# Side-chain swaps in a nanobody against a molybdopterin synthase subunit

The target is the molybdopterin synthase sulfur carrier subunit from Chloroflexota.

Target sequence: MDDNPQPAERKITMPILRVPTLLKYYLNGQTEVSVRGQTVAETLSDLTQQYPAIQTHLFDSSGKIRRHINLFLNAENIRDLNGLETPVSENDVIKVLPSVTGG

Starting nanobody, numbered sequentially along the chain: QVQLVESGGGVVQPGRSLRLSCAASGSISSIQAMGWYRQAPGKQRELVASIYIFIGYTNYADSVKGRFTISRDNSKNTMYLQMNSLKPEDTAVYYCYALTFRPVNPGTYEEVDYWGQGTQVTVSS

Predicted starting complex, target first:
């Protein structure tokens, strides 16, 4: 095969990641930032590269997402999708939201 | 550009261990994730393990969970795969992989993947 479909796609538009107001301090006062990645895991890795201080607020000491943090792709919790491997497209918004205790 | 060099493959008996190494060089600050894939004869290449550099998230194929451990030594820019309790089913060529992001224009980027040349692991009695 002389055609090569495995090269990365051309230019990829950076999706938007939103955090709750309580975390904006770790994003230089922003609640929305552009991130790189085509899965949720990739976008969180890029977020943490851009803003290292947010890492401990999203991940526990064992490297897992903190239990009180939910991750949404648009309107859907990624727990109902493919978790951190959920694909992300250019028009998607990744949302970091606190869990409602007891509910 | 990123260069990946694997080492540590070989022939071992079932139940034994091997440790694979992947040394990364070049534009290593652009690496977002690294991992190991494997391909056995007649099978599709499959993800074995991956690690996301800036969040520490690791992912493993179900067939290797509890037996294989991926890790990194940042001071040497080297990733490792500790393979314990090896089985004949683990026989394959193992490839090191790195995912990088390259900026293009404001608000856009490219993903560029890098692969090593592979190292053979053979588990047989």
């Amino acid at each position: 095969m002389d055609d090569n479909p495995q090269p990365a796609e051309r230019k990829i538009t950076m999706p938007i990641l939103r955090v709750p107001t309580l975390l904006k301090y770790y994003l230089n006062g922003q609640t929305e930032v552009s991130v790189r990645g085509q899965t949720v895991a990739e976008t969180l890795s890029d977020l943490t590269q851009q803003y290292p201080a947010i890492q401990t607020h999203l991940f526990d000491s064992s490297g897992k997402i903190r239990r009180h943090i939910n991750l949404f792709l648009n309107a859907e919790n990624i727990r109902d999708l493919n978790g951190l491997e959920t694909p992300v497209s250019e028009n998607d918004v990744i949302k970091v939201l606190p869990s409602v205790t007891g509910g | 550009q990123v260069q990946l060099v694997e080492s540590g493959g070989g022939v071992v008996q079932p139940g034994r261990s091997l440790r694979l190494s992947c040394a990364a060089s070049g534009s290593i600050s652009s690496i977002q994730a690294m991992g190991w894939y494997r391909q056995a004869p007649g099978k599709q290449r499959e993800l074995v393990a991956s690690i996301y550099i800036f969040i520490g998230y690791t992912n493993y194929a179900d067939s290797v969970k509890g037996r294989f451990t991926i890790s990194r030594d940042n001071s040497k820019n080297t990733m490792y795969l500790q393979m314990n309790s090896l089985k004949p089913e683990d026989t394959a060529v193992y490839y090191c992989y790195a995912l990088t992001f390259r900026p293009v224009n404001p608000g856009t980027y490219e993903e560029v993947d890098y692969w090593g040349q592979g190292t053979q692991v053979t588990v047989s009695s």

All structures and outcomes here are computed, with no laboratory measurement behind them.

## Trial 1: Y57W

The starting design is the first baseline, and its CDR2 residue Y57 rests against target A41 and L84. Tryptophan here is a large predicted loss for binding. No reliable pose emerges, perhaps because the bulkier ring does not fit.

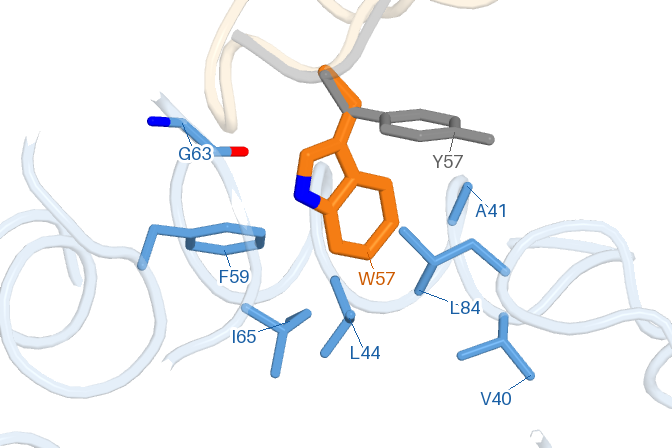
Y57W overlaid on the baseline pose near target A41 and L84, with the old side chain gray, the new one orange and target residues blue. Throughout, dashed lines are the polar contacts of just the one model drawn; the discussion ignores those that don't recur across predictions.

## Trial 2: Y109D

Binder Y109, in CDR3, contacts target I12, M14, R36 and G37, hydrogen-bonding to the backbones of I12 and G37. The prediction is a much worse binder, with no dependable pose. A short, charged aspartate probably cannot replace the ring's broad nonpolar surface.

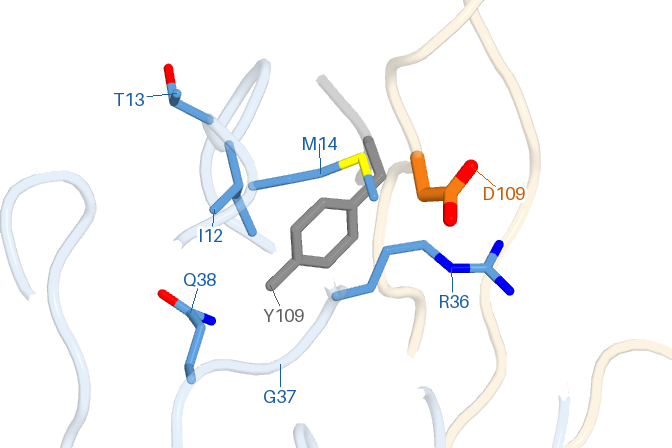
Y109D overlaid on the baseline pose near target I12, M14 and R36.

## Trial 3: F54T and G107F

In CDR2, binder F54 lies against target S45, T48 and Q49, while G107 in CDR3 makes a backbone hydrogen bond with target M14. The variant loses much of its predicted affinity. Its placement is uncertain, and either the lost ring or the added bulk could be responsible.

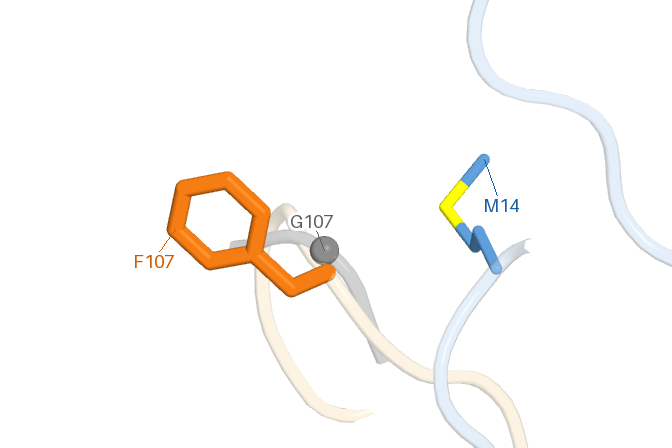
G107F overlaid on the baseline pose beside target M14.

## Trial 4: F54L and T108D

This trial replaces binder F54 again, along with T108, which touches target I12. The swaps are expected to leave the binder holding far less tightly, and no convincing pose forms. Leucine may cover the target helix poorly, or aspartate may be unwelcome beside nonpolar I12.

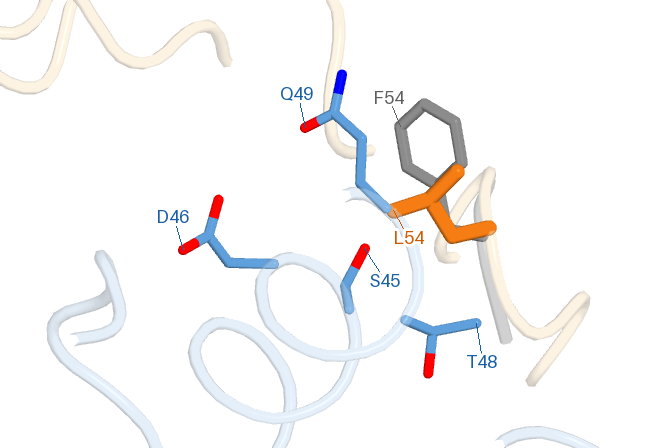
F54L overlaid on the baseline pose near target S45, T48 and Q49.

## Trial 5: A33R

Binder A33, in CDR1, has no consistent target contact. Arginine is a predicted gain for binding and joins the baseline. R33 forms a salt bridge with target E42, and binder Y52 gains a hydrogen bond to target E85. A long, positive side chain plausibly suits this acidic patch.

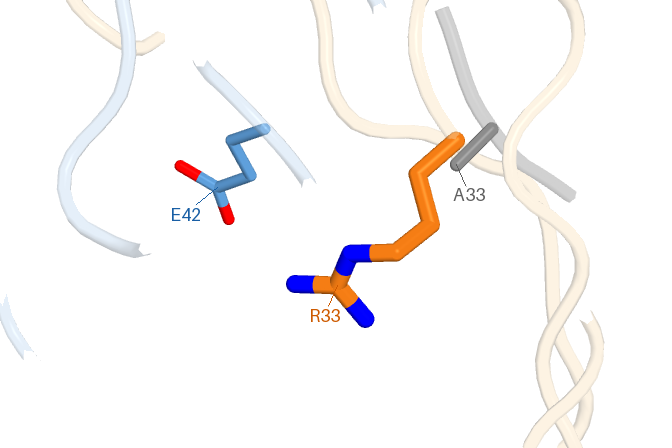
A33R with target E42.

## Trial 6: F54Y and Y109W

Both swaps keep an aromatic ring: binder 54 faces target S45, T48 and Q49, and binder 109 faces target I12, M14, R36 and G37. The prediction is a better binder, and both carry forward.

Y54 retains the packing and adds a hydrogen bond to Q49. W109 gives up G37 but keeps the other contacts, while binder F101 now reaches target I12 and binder E111 packs against target R10. The R33 salt bridge disappears, as does packing of binder Y52 on target S45 and Y57 on A41. The new hydrogen bond and closer CDR3 packing may outweigh these losses, but neither swap can be credited alone.

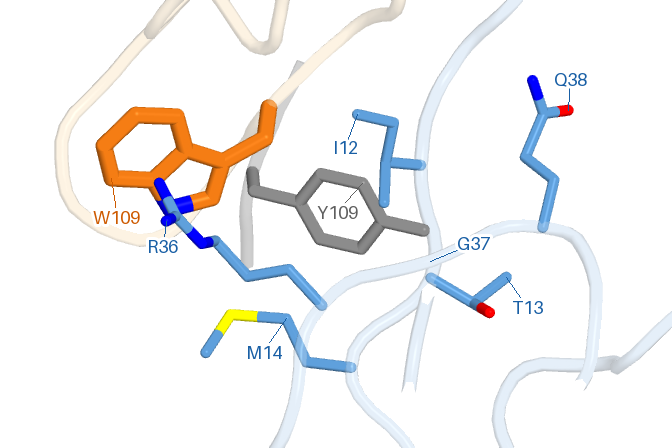
Y109W with target I12, M14, R36 and G37.

## Trial 7: F101M and E111I

In CDR3, binder F101 touches target I12, R36 and D46. Binder E111 makes a salt bridge and backbone hydrogen bond with target R10 and a hydrogen bond to Q38. The variant loses predicted affinity. M101 no longer reaches D46, and I111 keeps its packing and backbone bond but cannot make the polar side-chain contacts. Either loss could matter.

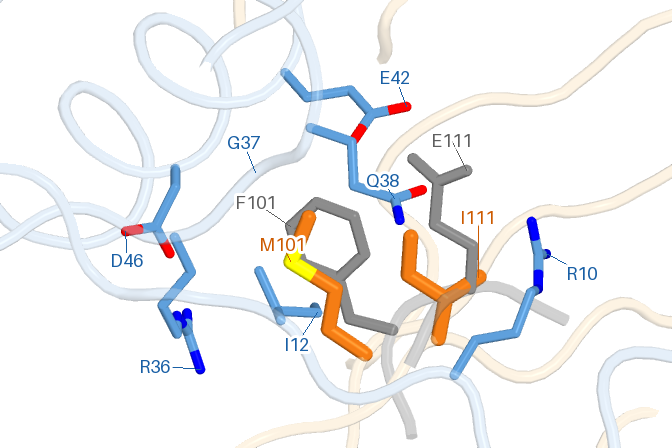
F101M and E111I near target R10, I12, R36, Q38 and D46.

## Trial 8: F101I

Here binder F101, which spans target I12, R36 and D46, changes alone. Isoleucine is expected to leave the binder attached less tightly. It touches only R36, the pose shifts, and the backbone bonds from binder W109 and E111 to target I12 and R10 break. The flat phenyl ring may help hold CDR3 in register.

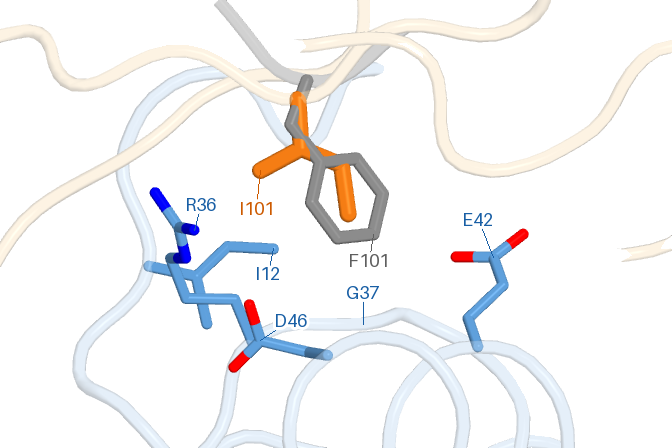
F101I near target I12, R36 and D46.

## Trial 9: F101V and E110F

Binder F101 is replaced together with E110, which only grazes target R10, K11 and I12. The pair is a large predicted loss for binding. F110 packs against target E9, R10 and K11, but V101 keeps only I12, and binder E111 loses its hydrogen bond to target Q38. The new ring apparently cannot compensate, and may itself disturb the loop.

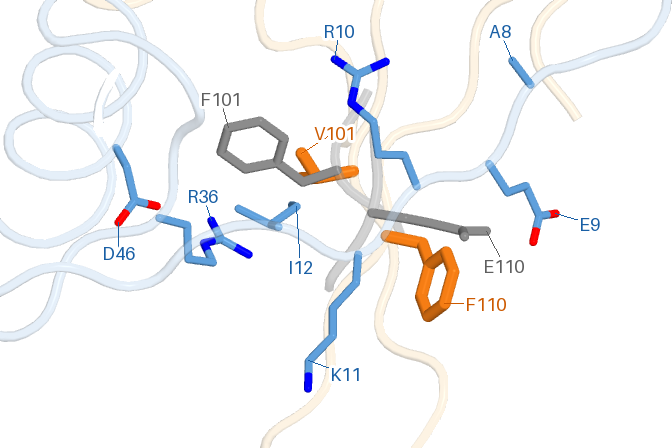
F101V and E110F near target E9, R10, K11 and I12.

## Trial 10: I55Q

Binder I55, in CDR2, nestles against target L44, S45 and F59. The prediction is a far worse binder, without a trustworthy pose. This largely hydrophobic spot probably favors isoleucine's compact, branched shape over a flexible polar chain.

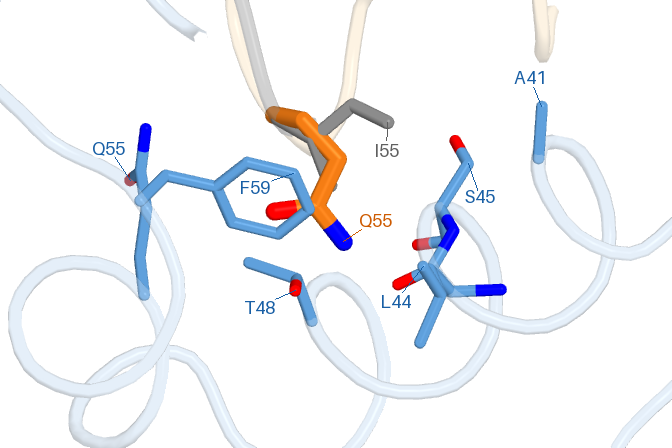
I55Q overlaid on the baseline pose near target L44, S45 and F59.

## Trial 11: Y97L

Binder Y97, at the base of CDR3, just brushes target R10. The variant's predicted affinity falls sharply. L97 has no stable target contact, and binder E111 stops packing against target Q38. These small changes do not explain so large a drop, though the tyrosine may support the loop.

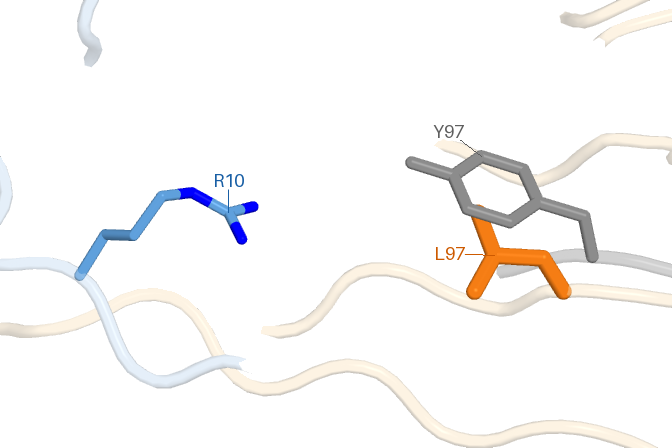
Y97L with target R10.

## Trial 12: Y54N and Y57T

Binder Y54 covers target S45, T48 and Q49, and binder Y57 touches target L84. The swaps are expected to leave binding much weaker. N54 touches only Q49, T57 trades L84 for a hydrogen bond to the backbone of target G63, and binder I55 loses target L44. Small polar residues seem poor substitutes for this pair of rings, even though the R33 salt bridge returns.

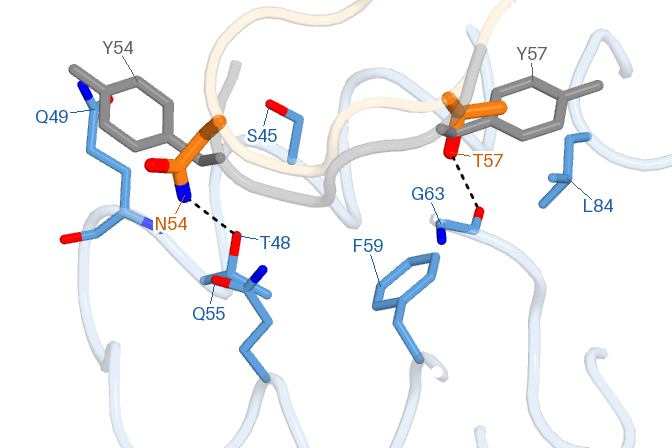
Y54N and Y57T near target Q49, G63 and L84.

## Trial 13: N59Y and R102L

Binder N59, in CDR2, skims target E85, while R102 in CDR3 has no lasting target contact. Together the swaps are a predicted loss for binding. Neither new residue engages the target, so the contacts leave the cause unclear.

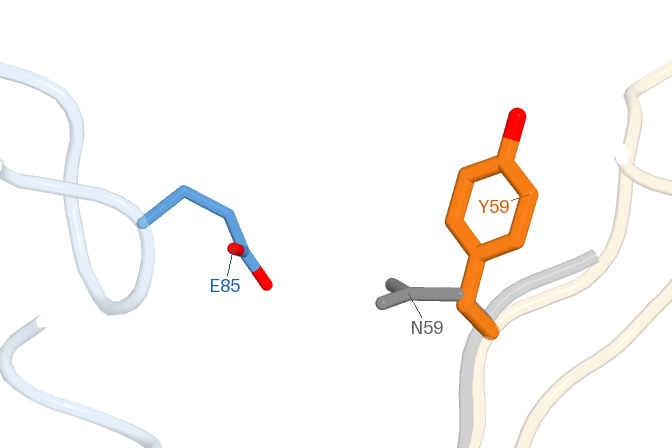
N59Y with target E85.

## Trial 14: G107I and D113P

In CDR3, binder G107 now only grazes target M14, and D113 forms a salt bridge with target R10. The prediction is a worse binder. I107 adds little contact, and P113 exchanges the salt bridge for packing against target P7, A8 and E9. Binder E111 also loses target Q38. The lost charge or a stiffer loop could account for the result.

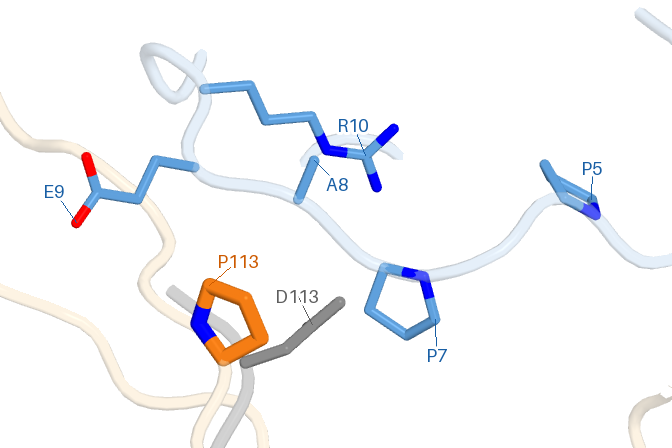
D113P near target P7, A8, E9 and R10.

## Trial 15: Y52I and G107A

Binder Y52, in CDR2, packs against target A41 and E42 and hydrogen-bonds to E85, while binder G107 sits lightly beside target M14. The variant suffers a large drop in predicted affinity. I52 touches A41 and S45 but loses E42 and E85, and binder E111 loses its backbone bond to target R10. A107 gains a backbone bond to M14, and binder R33 bridges both glutamates. These gains apparently cannot offset the disruption, which could stem from either swap.

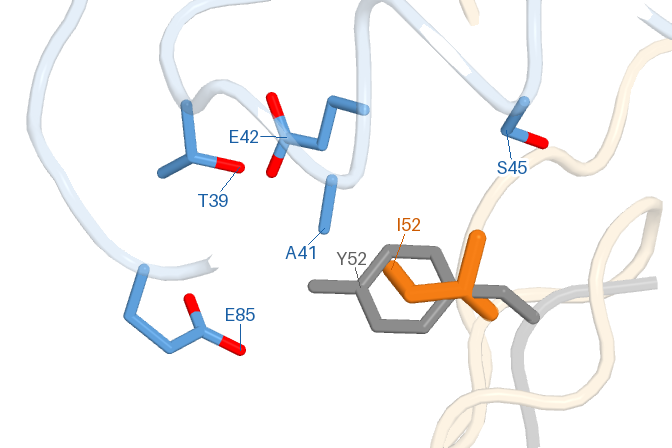
Y52I near target A41, E42, S45 and E85.

## Trial 16: I55M and G56Q

Binder I55 contacts target L44, S45 and F59, and its neighbor G56 brushes target S62 and G63. The pair is expected to leave the binder gripping far less tightly. Both new residues keep those partners, but the bonds from binder Y52 to target E85 and binder D113 to target R10 vanish. Losing either isoleucine's branching or glycine's backbone freedom may reshape CDR2.

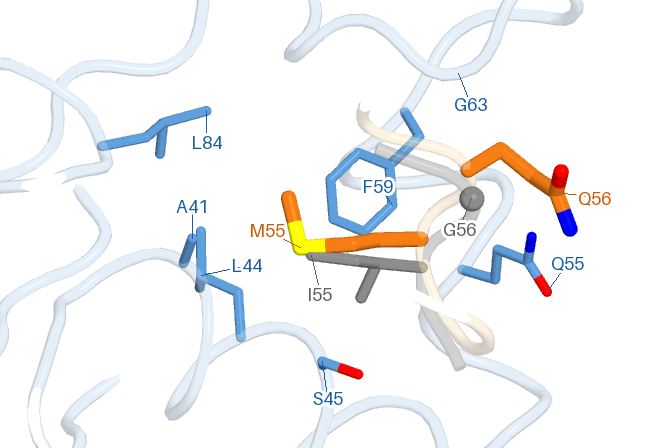
I55M and G56Q near target L44, S45, F59 and G63.

## Trial 17: E110K

Binder E110 makes only glancing contact with target R10, K11 and I12. Reversing its charge is predicted to make little difference to binding, and the baseline stands. K110 gains a salt bridge with target E9, while binder E111 loses its packing against R10 and its hydrogen bond to target Q38. The changes may roughly cancel.

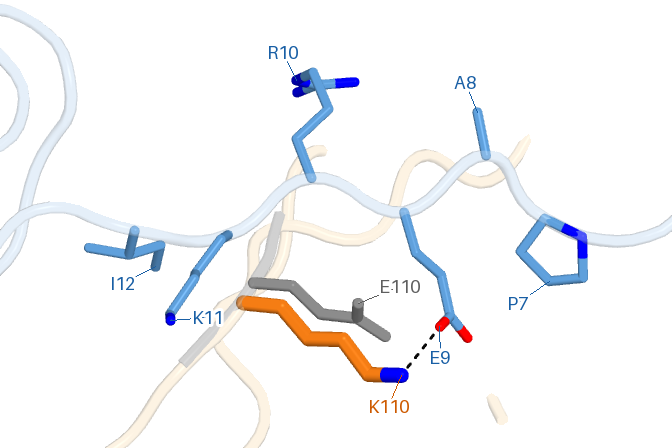
E110K near target E9 and R10.

## Trial 18: Q32Y and E111R

Binder Q32, in CDR1, hydrogen-bonds to target S45 and Q49. Binder E111 pairs with target R10 but lies near the like charge of target E42. The prediction is a much worse binder. Y32 bonds to target R36, D46 and Q49, and R111 forms a salt bridge with E42. However, binder 111 and D113 both lose their bridges to R10, and binder S29 and Y54 lose their bonds to Q49. The original network seems worth more than its replacement.

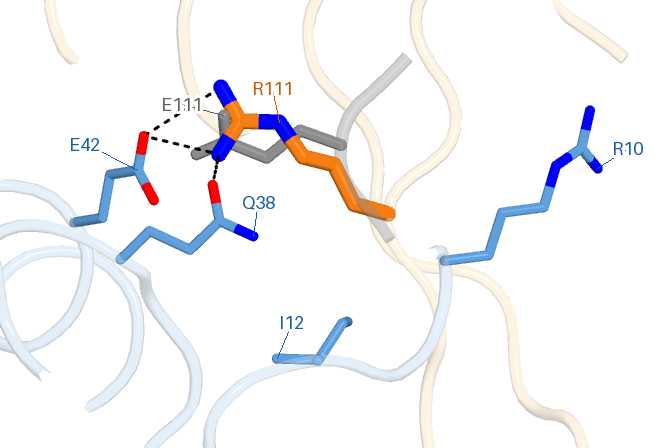
E111R near target R10, Q38 and E42.

## Trial 19: Y57V and D113E

Binder Y57 rests on target L84, and binder D113 pairs with target R10. The variant loses predicted affinity. V57 touches L84 and target F59, but E113 makes no steady contact despite keeping the charge. The salt bridge may need aspartate's shorter reach, although the smaller residue at 57 could also contribute.

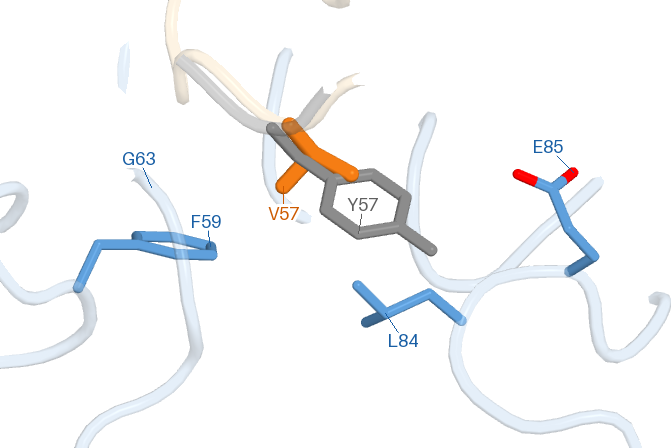
Y57V near target F59 and L84.

## What this target wants from a binder

The best design comes from trial 6 and carries A33R, F54Y and Y109W. Its predicted binding is far better than the starting design's, with moderate confidence in the modelled interface.

Final sequence: QVQLVESGGGVVQPGRSLRLSCAASGSISSIQRMGWYRQAPGKQRELVASIYIYIGYTNYADSVKGRFTISRDNSKNTMYLQMNSLKPEDTAVYYCYALTFRPVNPGTWEEVDYWGQGTQVTVSS

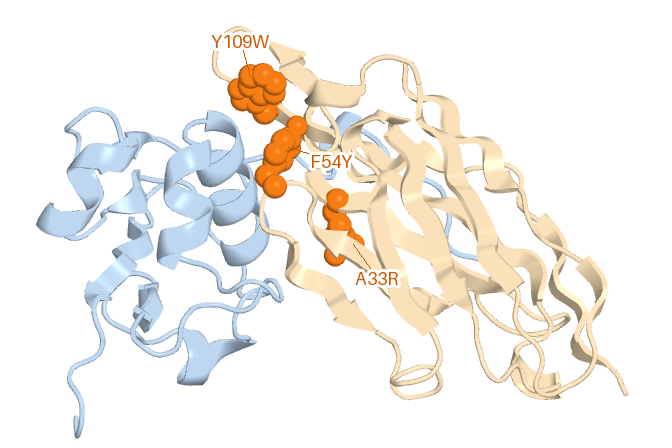
The final complex, with the target pale blue, the binder pale orange and side chains that differ from the start as orange spheres.

Along the target helix from A41 to Q49, the predictions favor rings that can also hydrogen-bond, namely binder Y52 and Y54, with Q32 bonding alongside. They favor branched, hydrophobic I55 against target L44 and F59, and tyrosine at 57 beside target L84. Arginine at 33 helps when introduced, though its salt bridge is absent from the final model.

In CDR3, the predictions favor phenylalanine at 101 and a large aromatic at 109 around target I12 and R36. Backbone bonds from binder 109 and 111 hold target I12 and R10, while acidic E111 and D113 pair with R10. Binder position 110 tolerates lysine.

The single swaps argue against tryptophan at 57, aspartate at 109, glutamine at 55, and aliphatic replacements for Y97 or F101. Every variant that replaces G56 or G107 also fares worse, though each carries a second swap. Overall, the predictions favor keeping the aromatic packing and the network around R10 intact over adding contacts at their expense.